The target is a SnoaL-like domain-containing protein.

Target sequence: MGNEKRENLIIKLAMNFDNDLESKNLEKLPAYFSDDCQIELLGRTLKGREGIGEWLAWLFDNYDELRFVIINVIVKGNILFEEYAFSAVTSDGTKIQSRQAEVIEFDQCNKIRNLRLYFDRIDFAGNLLQHSVSKQEAATIK

Starting minibinder: SFKEDYEKIMNAKSLEEAIRYVRELKKALRERIEYYKKQGRQTAFLEIILDVADILEEMYEHYRKQQ

This is the structural model for those sequences.
């Protein structure tokens, strides 16, 4: 009984978290995480407030626009699985598109304690290559 | 900042210049990783950026060889 109510709350928290990321809401974002949180991506682990801060700074400093289009959400107990299409635009007009999955583990206070993010790093490198080639080809052709 | 580094790469005048900027970025990242290790700071995020830069360089080299 309590699990179903908690699971509905967790879905709502994840949706609010995604919305606050899209709006770059630095005032609200730290409160989603526990003090000892970890973010895991690309085989590395970012730890605690320092790690969270580095991740958010990178995300917000590099992209003018961010969007998460949800594909699937599944919750069991304190664990949320989310699949989405990530898209972003830099100030130079580079478009990044990446199909991603994430697993969020919540603590007893419904704070994010572990966020594991899965995506192909080629999504980022490939989009950057295409942008550079297109600009250089345009400069070569009058 | 990583934004500035990416902007240099994106605004390069040629593939040769873009590859050079990526290599300069990688060198700077390796130096900063070493500096952070000496200070006892975590290096995971810098290593993530270095991994992406490695792939970008490989893709630029591959594209150049097809020219």
């Amino acid at each position: 009984m309590g699990n179903e109510k908690r699971e509905n709350l967790i879905i709502k928290l994840a949706m609010n978290f995604d919305n606050d990321l899209e709006s770059k809401n630095l005032e609200k974002l730290p409160a989603y995480f526990s003090d000892d949180c970890q973010i895991e991506l690309l085989g590395r682990t970012l730890k605690g407030r320092e790690g969270i801060g580095e991740w958010l700074a990178w995300l917000f400093d590099n992209y003018d626009e961010l969007r998460f289009v949800i594909i699937n959400v599944i919750v069991k107990g304190n664990i949320l699985f989310e699949e989405y299409a990530f898209s972003a635009v830099t100030s130079d007009g580079t478009k990044i598109q990446s199909r991603q999955a994430e697993v969020i583990e919540f603590d007893q206070c419904n704070k994010i304690r572990n966020l594991r993010l899965y995506f192909d790093r080629i999504d980022f490198a490939g989009n950057l290559l295409q942008h550079s080639v297109s600009k250089q080809e345009a400069a070569t052709i009058k | 900042s990583f934004k500035e580094d990416y902007e240099k790469i994106m605004n390069a005048k040629s593939l040769e210049e873009a590859i050079r900027y990526v290599r300069e970025l990688k060198k700077a990242l390796r130096e900063r990783i070493e500096y952070y290790k000496k200070q006892g700071r975590q290096t995971a995020f810098l290593e993530i950026i270095l991994d992406v830069a490695d792939i970008l360089e490989e893709m630029y080299e591959h594209y150049r060889k097809q020219q």

Every structure and binding outcome here is a computed prediction, not a measurement.

The first mutant combines Y6A and Q42N. Binder Y6, in helix 1, grazes target W58 and N62, while loop residue Q42 hydrogen-bonds to target E50 and the K47 backbone. The pair is predicted to render the binder far less potent. No reliable pose emerges to explain why, and the starting design remains the baseline.

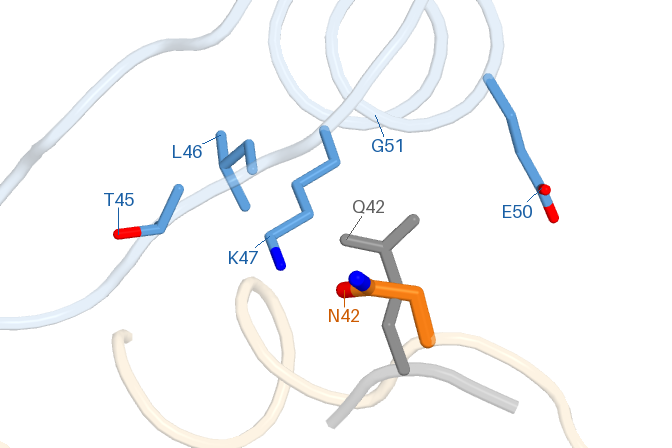
Q42N near target K47 and E50, with the old side chain gray, the new one orange and target residues blue. The close-ups each come from a single predicted structure, whose polar contacts are dashed; the description keeps to bonds found in a majority of the models.

Q42A comes with F45L, which replaces a helix 3 ring lying against target L46, E54 and W58. With both in place, the modelled binder appears to fall far short of the baseline. Its placement is uncertain, though alanine cannot form the side-chain hydrogen bonds available to glutamine.

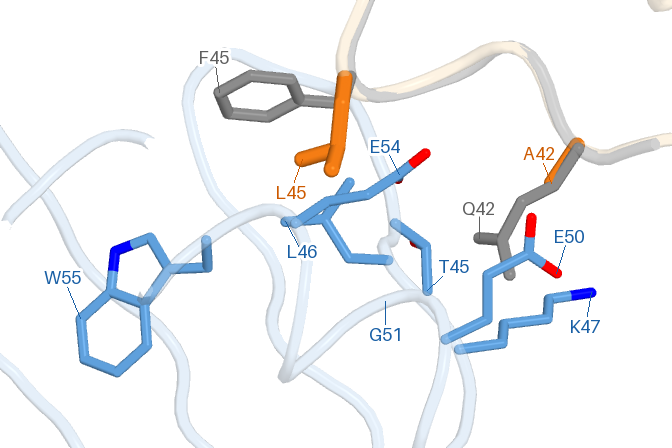
F45L and Q42A, overlaid on the baseline pose near target L46, E50 and E54.

F45L is next paired with I49Q, at a helix 3 position touching target W58. Introduced together, they improve predicted binding and enter the baseline. L45 keeps the ring's partners and adds target W55, while Q49 stays against W58. Binder Q42 and A44 gain packing on target L46, perhaps offsetting lost bonds to target E50. Leucine is therefore acceptable in this setting, which casts suspicion on Q42A in the previous mutant.

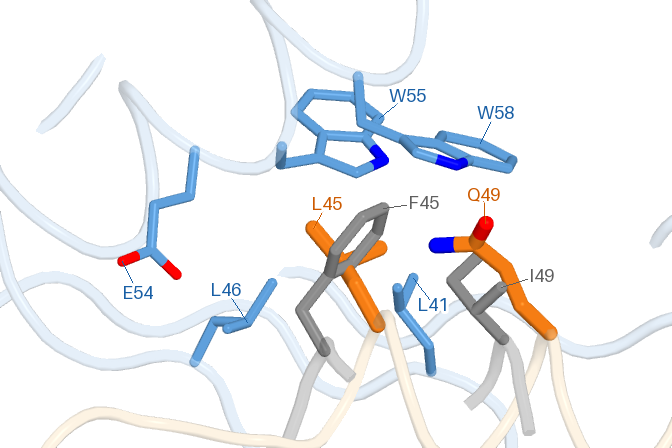
F45L and I49Q beside target L46, W55 and W58.

K3D changes a helix 1 residue that brushes target D61 and S91, and S14Q a loop residue just reaching target Q136. For predicted binding, the pair is detrimental, and it is dropped. Neither new residue holds a contact. The pose shifts and binder M10 leaves target L128, H131 and S132, a plausible source of the loss.

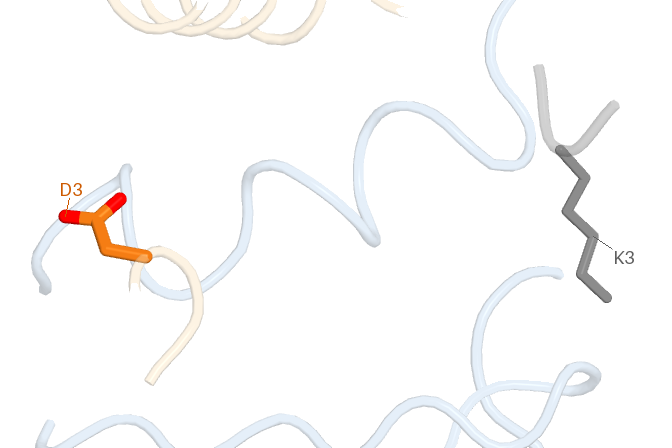
K3D, with the baseline overlaid on the mutant pose and no target residue near enough to draw.

S14T revisits that loop position alongside E4K, at a helix 1 site with no lasting target contact. This mutant is predicted to perform better than the baseline and replaces it. T14 makes a backbone hydrogen bond with target Q136, while K4 still has no steady partner. Threonine may settle the loop, but the charge reversal could also contribute.

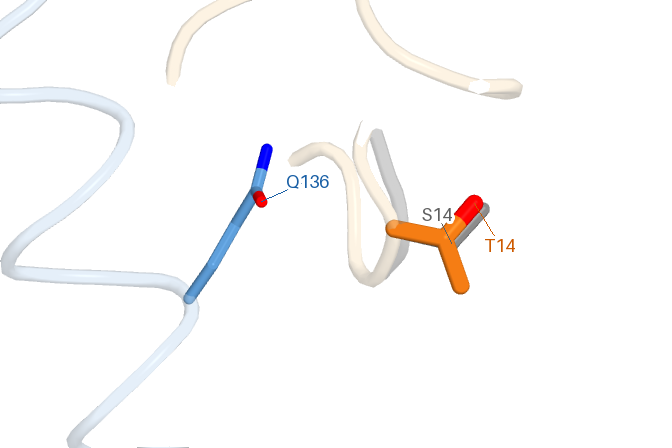
S14T beside target Q136.

L45K and E47I both lie in helix 3, where L45 now meets target L41, L46, E54, W55 and W58, and E47 forms a salt bridge with target R44. The mutations leave the binder far less potent in the prediction and are discarded. There is no dependable pose, but placing a charge in a largely hydrophobic patch and removing a salt bridge could both be costly.

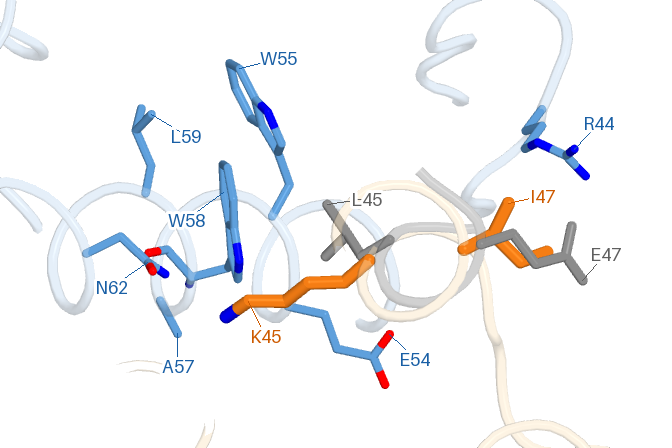
L45K and E47I, overlaid on the baseline pose near target R44, W55 and W58.

L15Q alters a helix 2 residue skimming target V133 and Q136, and A44G removes a helix 3 methyl resting on target R44 and L46. With these in place, the binder is expected to underperform the baseline by a wide margin. Q15 only grazes Q136, G44 nearly loses both partners, and binder L45, I48 and Y60 shed some packing. Glycine may loosen the helix as well as leave a gap.

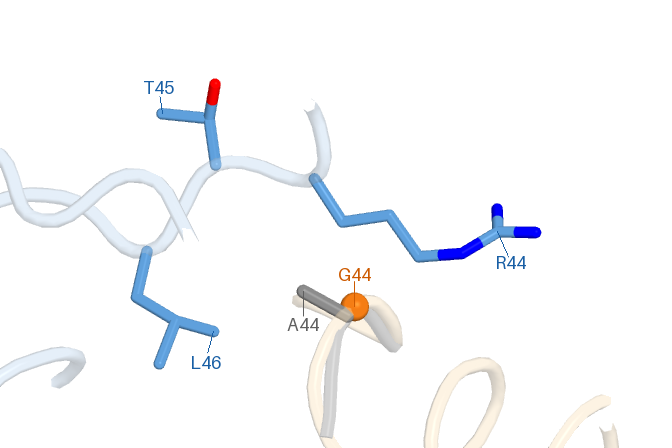
A44G beside target R44, T45 and L46.

K13F and Q42W enlarge two loop residues. K13 lightly touches target Q136, and Q42 lies against target L46 and K47, bonding to the latter's backbone. When introduced, the mutations impair modelled binding, so neither stays. F13 remains peripheral, while W42 keeps the packing without the hydrogen bond, suggesting that bulk is a poor substitute. Binder K3 also loses a salt bridge to target D61.

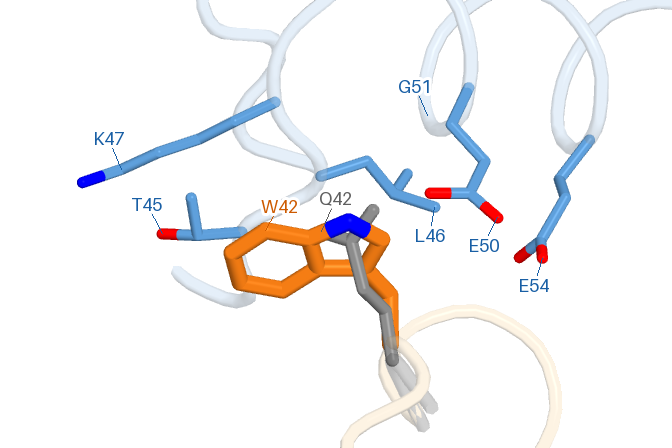
Q42W beside target L46, K47 and E50.

A44I and V52D change helix 3, where A44 meets target R44 and L46, and V52 sits against target R121, F124 and A125. The computed effect on binding is detrimental, and the baseline stands. I44 adds target T45, but D52 retains only F124, and binder E47 and I48 lose packing on target R44. Aspartate may suit this partly nonpolar site poorly, or isoleucine may displace its neighbours.

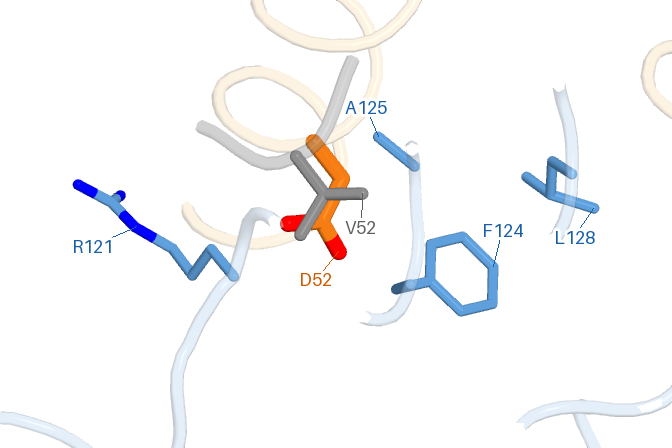
V52D beside target R121, F124 and A125.

L45V shortens the side chain facing target W55 and W58. With it, Y63L replaces a helix 3 tyrosine that touches target V133 and hydrogen-bonds to target E137. The mutant performs better in the prediction and becomes the baseline. V45 keeps just target L46 and W58, while binder L63 and M59 both gain target L129. Hydrophobic fit may matter more here than reach, though neither mutation is tested alone.

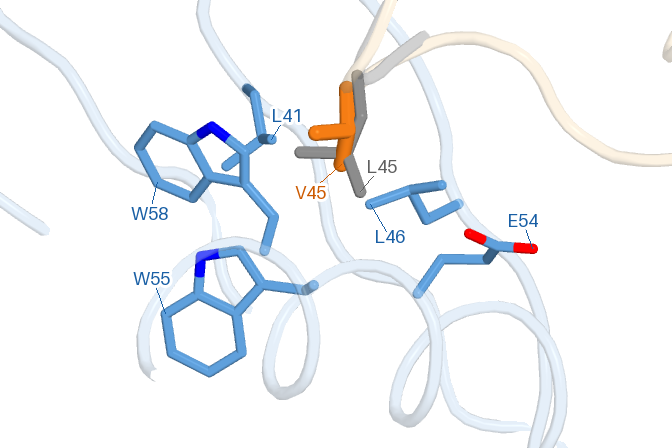
L45V beside target L46, W55 and W58.

I9V trims a helix 1 residue grazing target S132, and K13E reverses a loop charge near target Q136. Together they lower predicted potency and are set aside. Both contacts stay faint, with E13 also brushing target A139, so the contacts do not explain the loss.

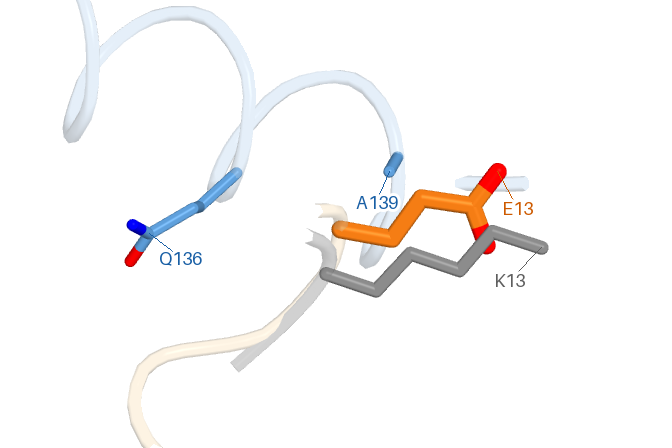
K13E near target Q136 and A139.

L15V changes a residue just within reach of target Q136, while L63Y restores tyrosine where leucine meets target L129. With both in place, the modelled binder appears to match the baseline, which is retained. V15 stays marginal, and Y63 regains target V133 and E137. Position 63 seems to accept either residue, hinting that L45V drove the earlier gain, although L15V clouds the comparison.

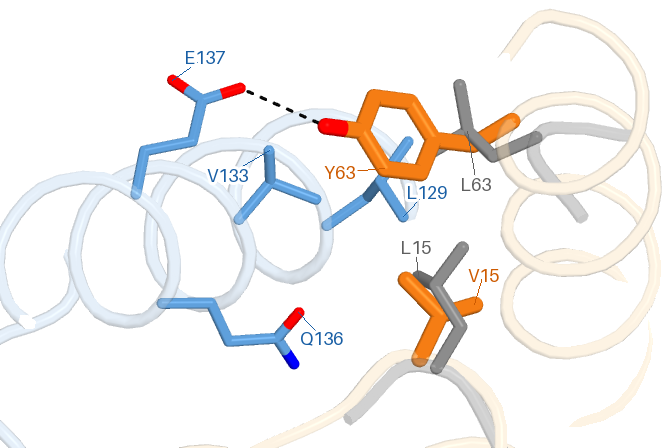
L63Y and L15V near target L129, V133, Q136 and E137.

D5P changes a helix 1 residue with no steady partner. Y60L replaces a helix 3 ring that lies on target L129 and S132 and hydrogen-bonds to the serine. Introducing them impairs predicted binding, and both are dropped. L60 holds only L129, although new backbone hydrogen bonds form elsewhere. The missing hydroxyl, a proline-disrupted helix, or both could be responsible.

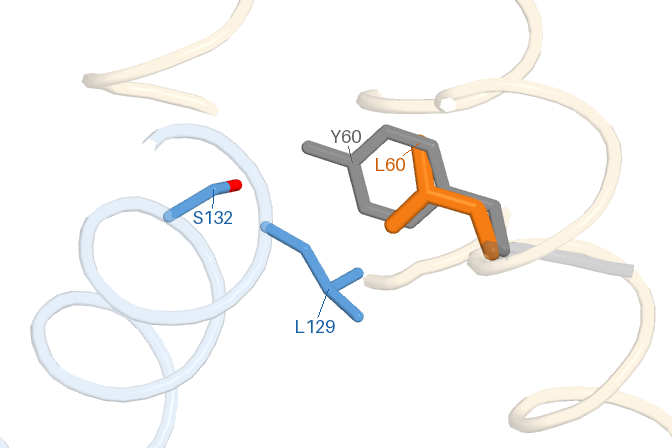
Y60L beside target L129 and S132.

Y36D and R41D both concern target E54, which Y36 brushes from helix 2 and loop residue R41 holds in a salt bridge. For predicted binding, the pair is about neutral, and the baseline is unchanged. D36 has no stable contact, and D41 sits near the like charge of target E50. Solvent exposure may soften these charge effects.

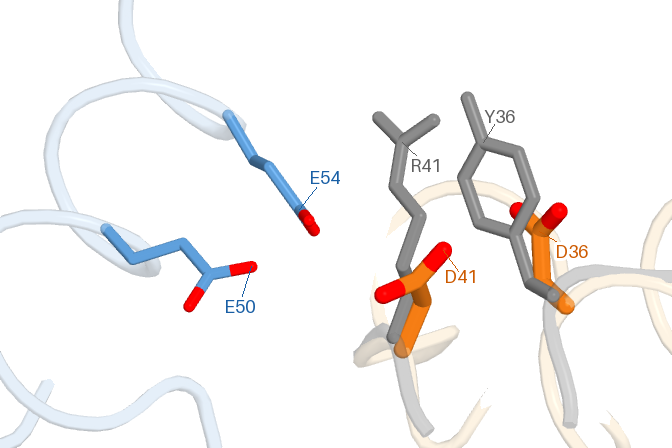
R41D and Y36D near target E50 and E54.

Y6A returns with A18H. Y6 now skims target N62, D92 and L128, and A18, in helix 2, grazes target Q136. This mutant is predicted to perform far worse than the baseline. A6 loses touch, while H18 packs against target V133 and E137 and bonds to the V133 backbone. The pose shifts, pulling binder M10 off target D92, L128 and H131, which probably outweighs the new contacts.

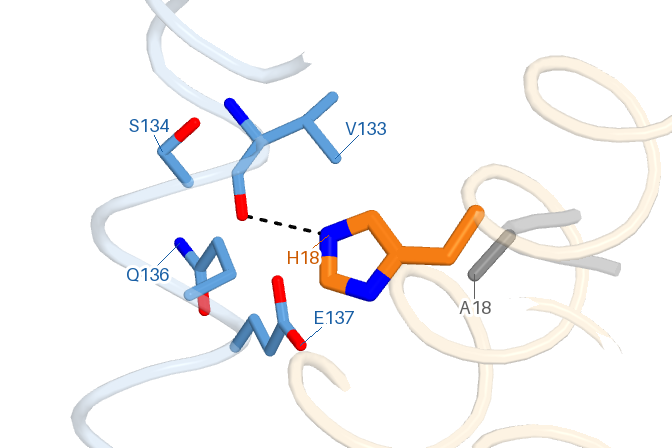
A18H near target V133 and E137, with the baseline overlaid on the mutant pose.

M10E changes the helix 1 methionine nestled among target D92, L128, H131 and S132, and V45K the valine on target L46 and W58. They are predicted to render the binder far less potent and are rejected. No trustworthy pose results, plausibly because both put charges where nonpolar side chains were packed.

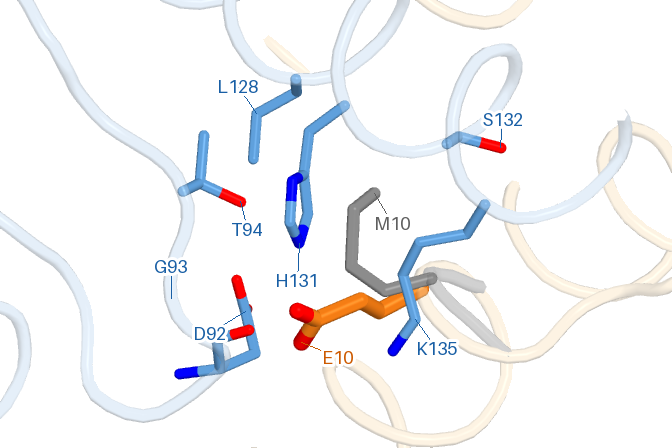
M10E, overlaid on the baseline pose near target D92, L128 and H131.

The best design carries E4K, S14T, F45V, I49Q and Y63L. It has a confidently modelled interface and is predicted to bind far better than the start.

Final sequence: SFKKDYEKIMNAKTLEEAIRYVRELKKALRERIEYYKKQGRQTAVLEIQLDVADILEEMYEHLRKQQ

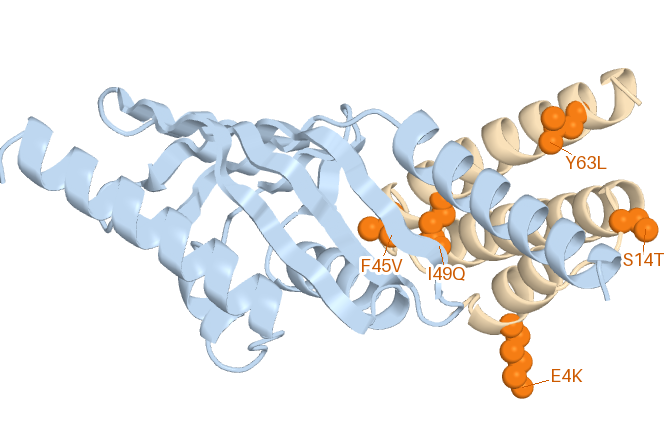
The final complex, with the target pale blue, the binder pale orange and side chains that differ from the start as orange spheres.

The predictions favor a largely hydrophobic face on binder helix 3. At one end, a small A44 and an aliphatic residue at 45 cover target L46, positions 45 and 49 meet target W58, and I48 reaches target L41, L42 and F119. Further along, binder V52, I55, L56, M59 and Y60 line the target stretch from R121 to S132, with leucine or tyrosine acceptable at 63. Helix 1 adds the flexible, nonpolar M10 against target L128 and H131.

Around this core, the favored designs keep acidic E47 and D51 opposite target R44, glutamine at 42 for the target K47 backbone, and tyrosine at 60 for target S132. The salt bridge from binder R41 seems dispensable. Since mutations come in pairs, the cautions are inferences: the predictions disfavor charges at binder positions 10, 45 and 52, glycine or proline within the helices, and peripheral changes that draw M10 away from the target.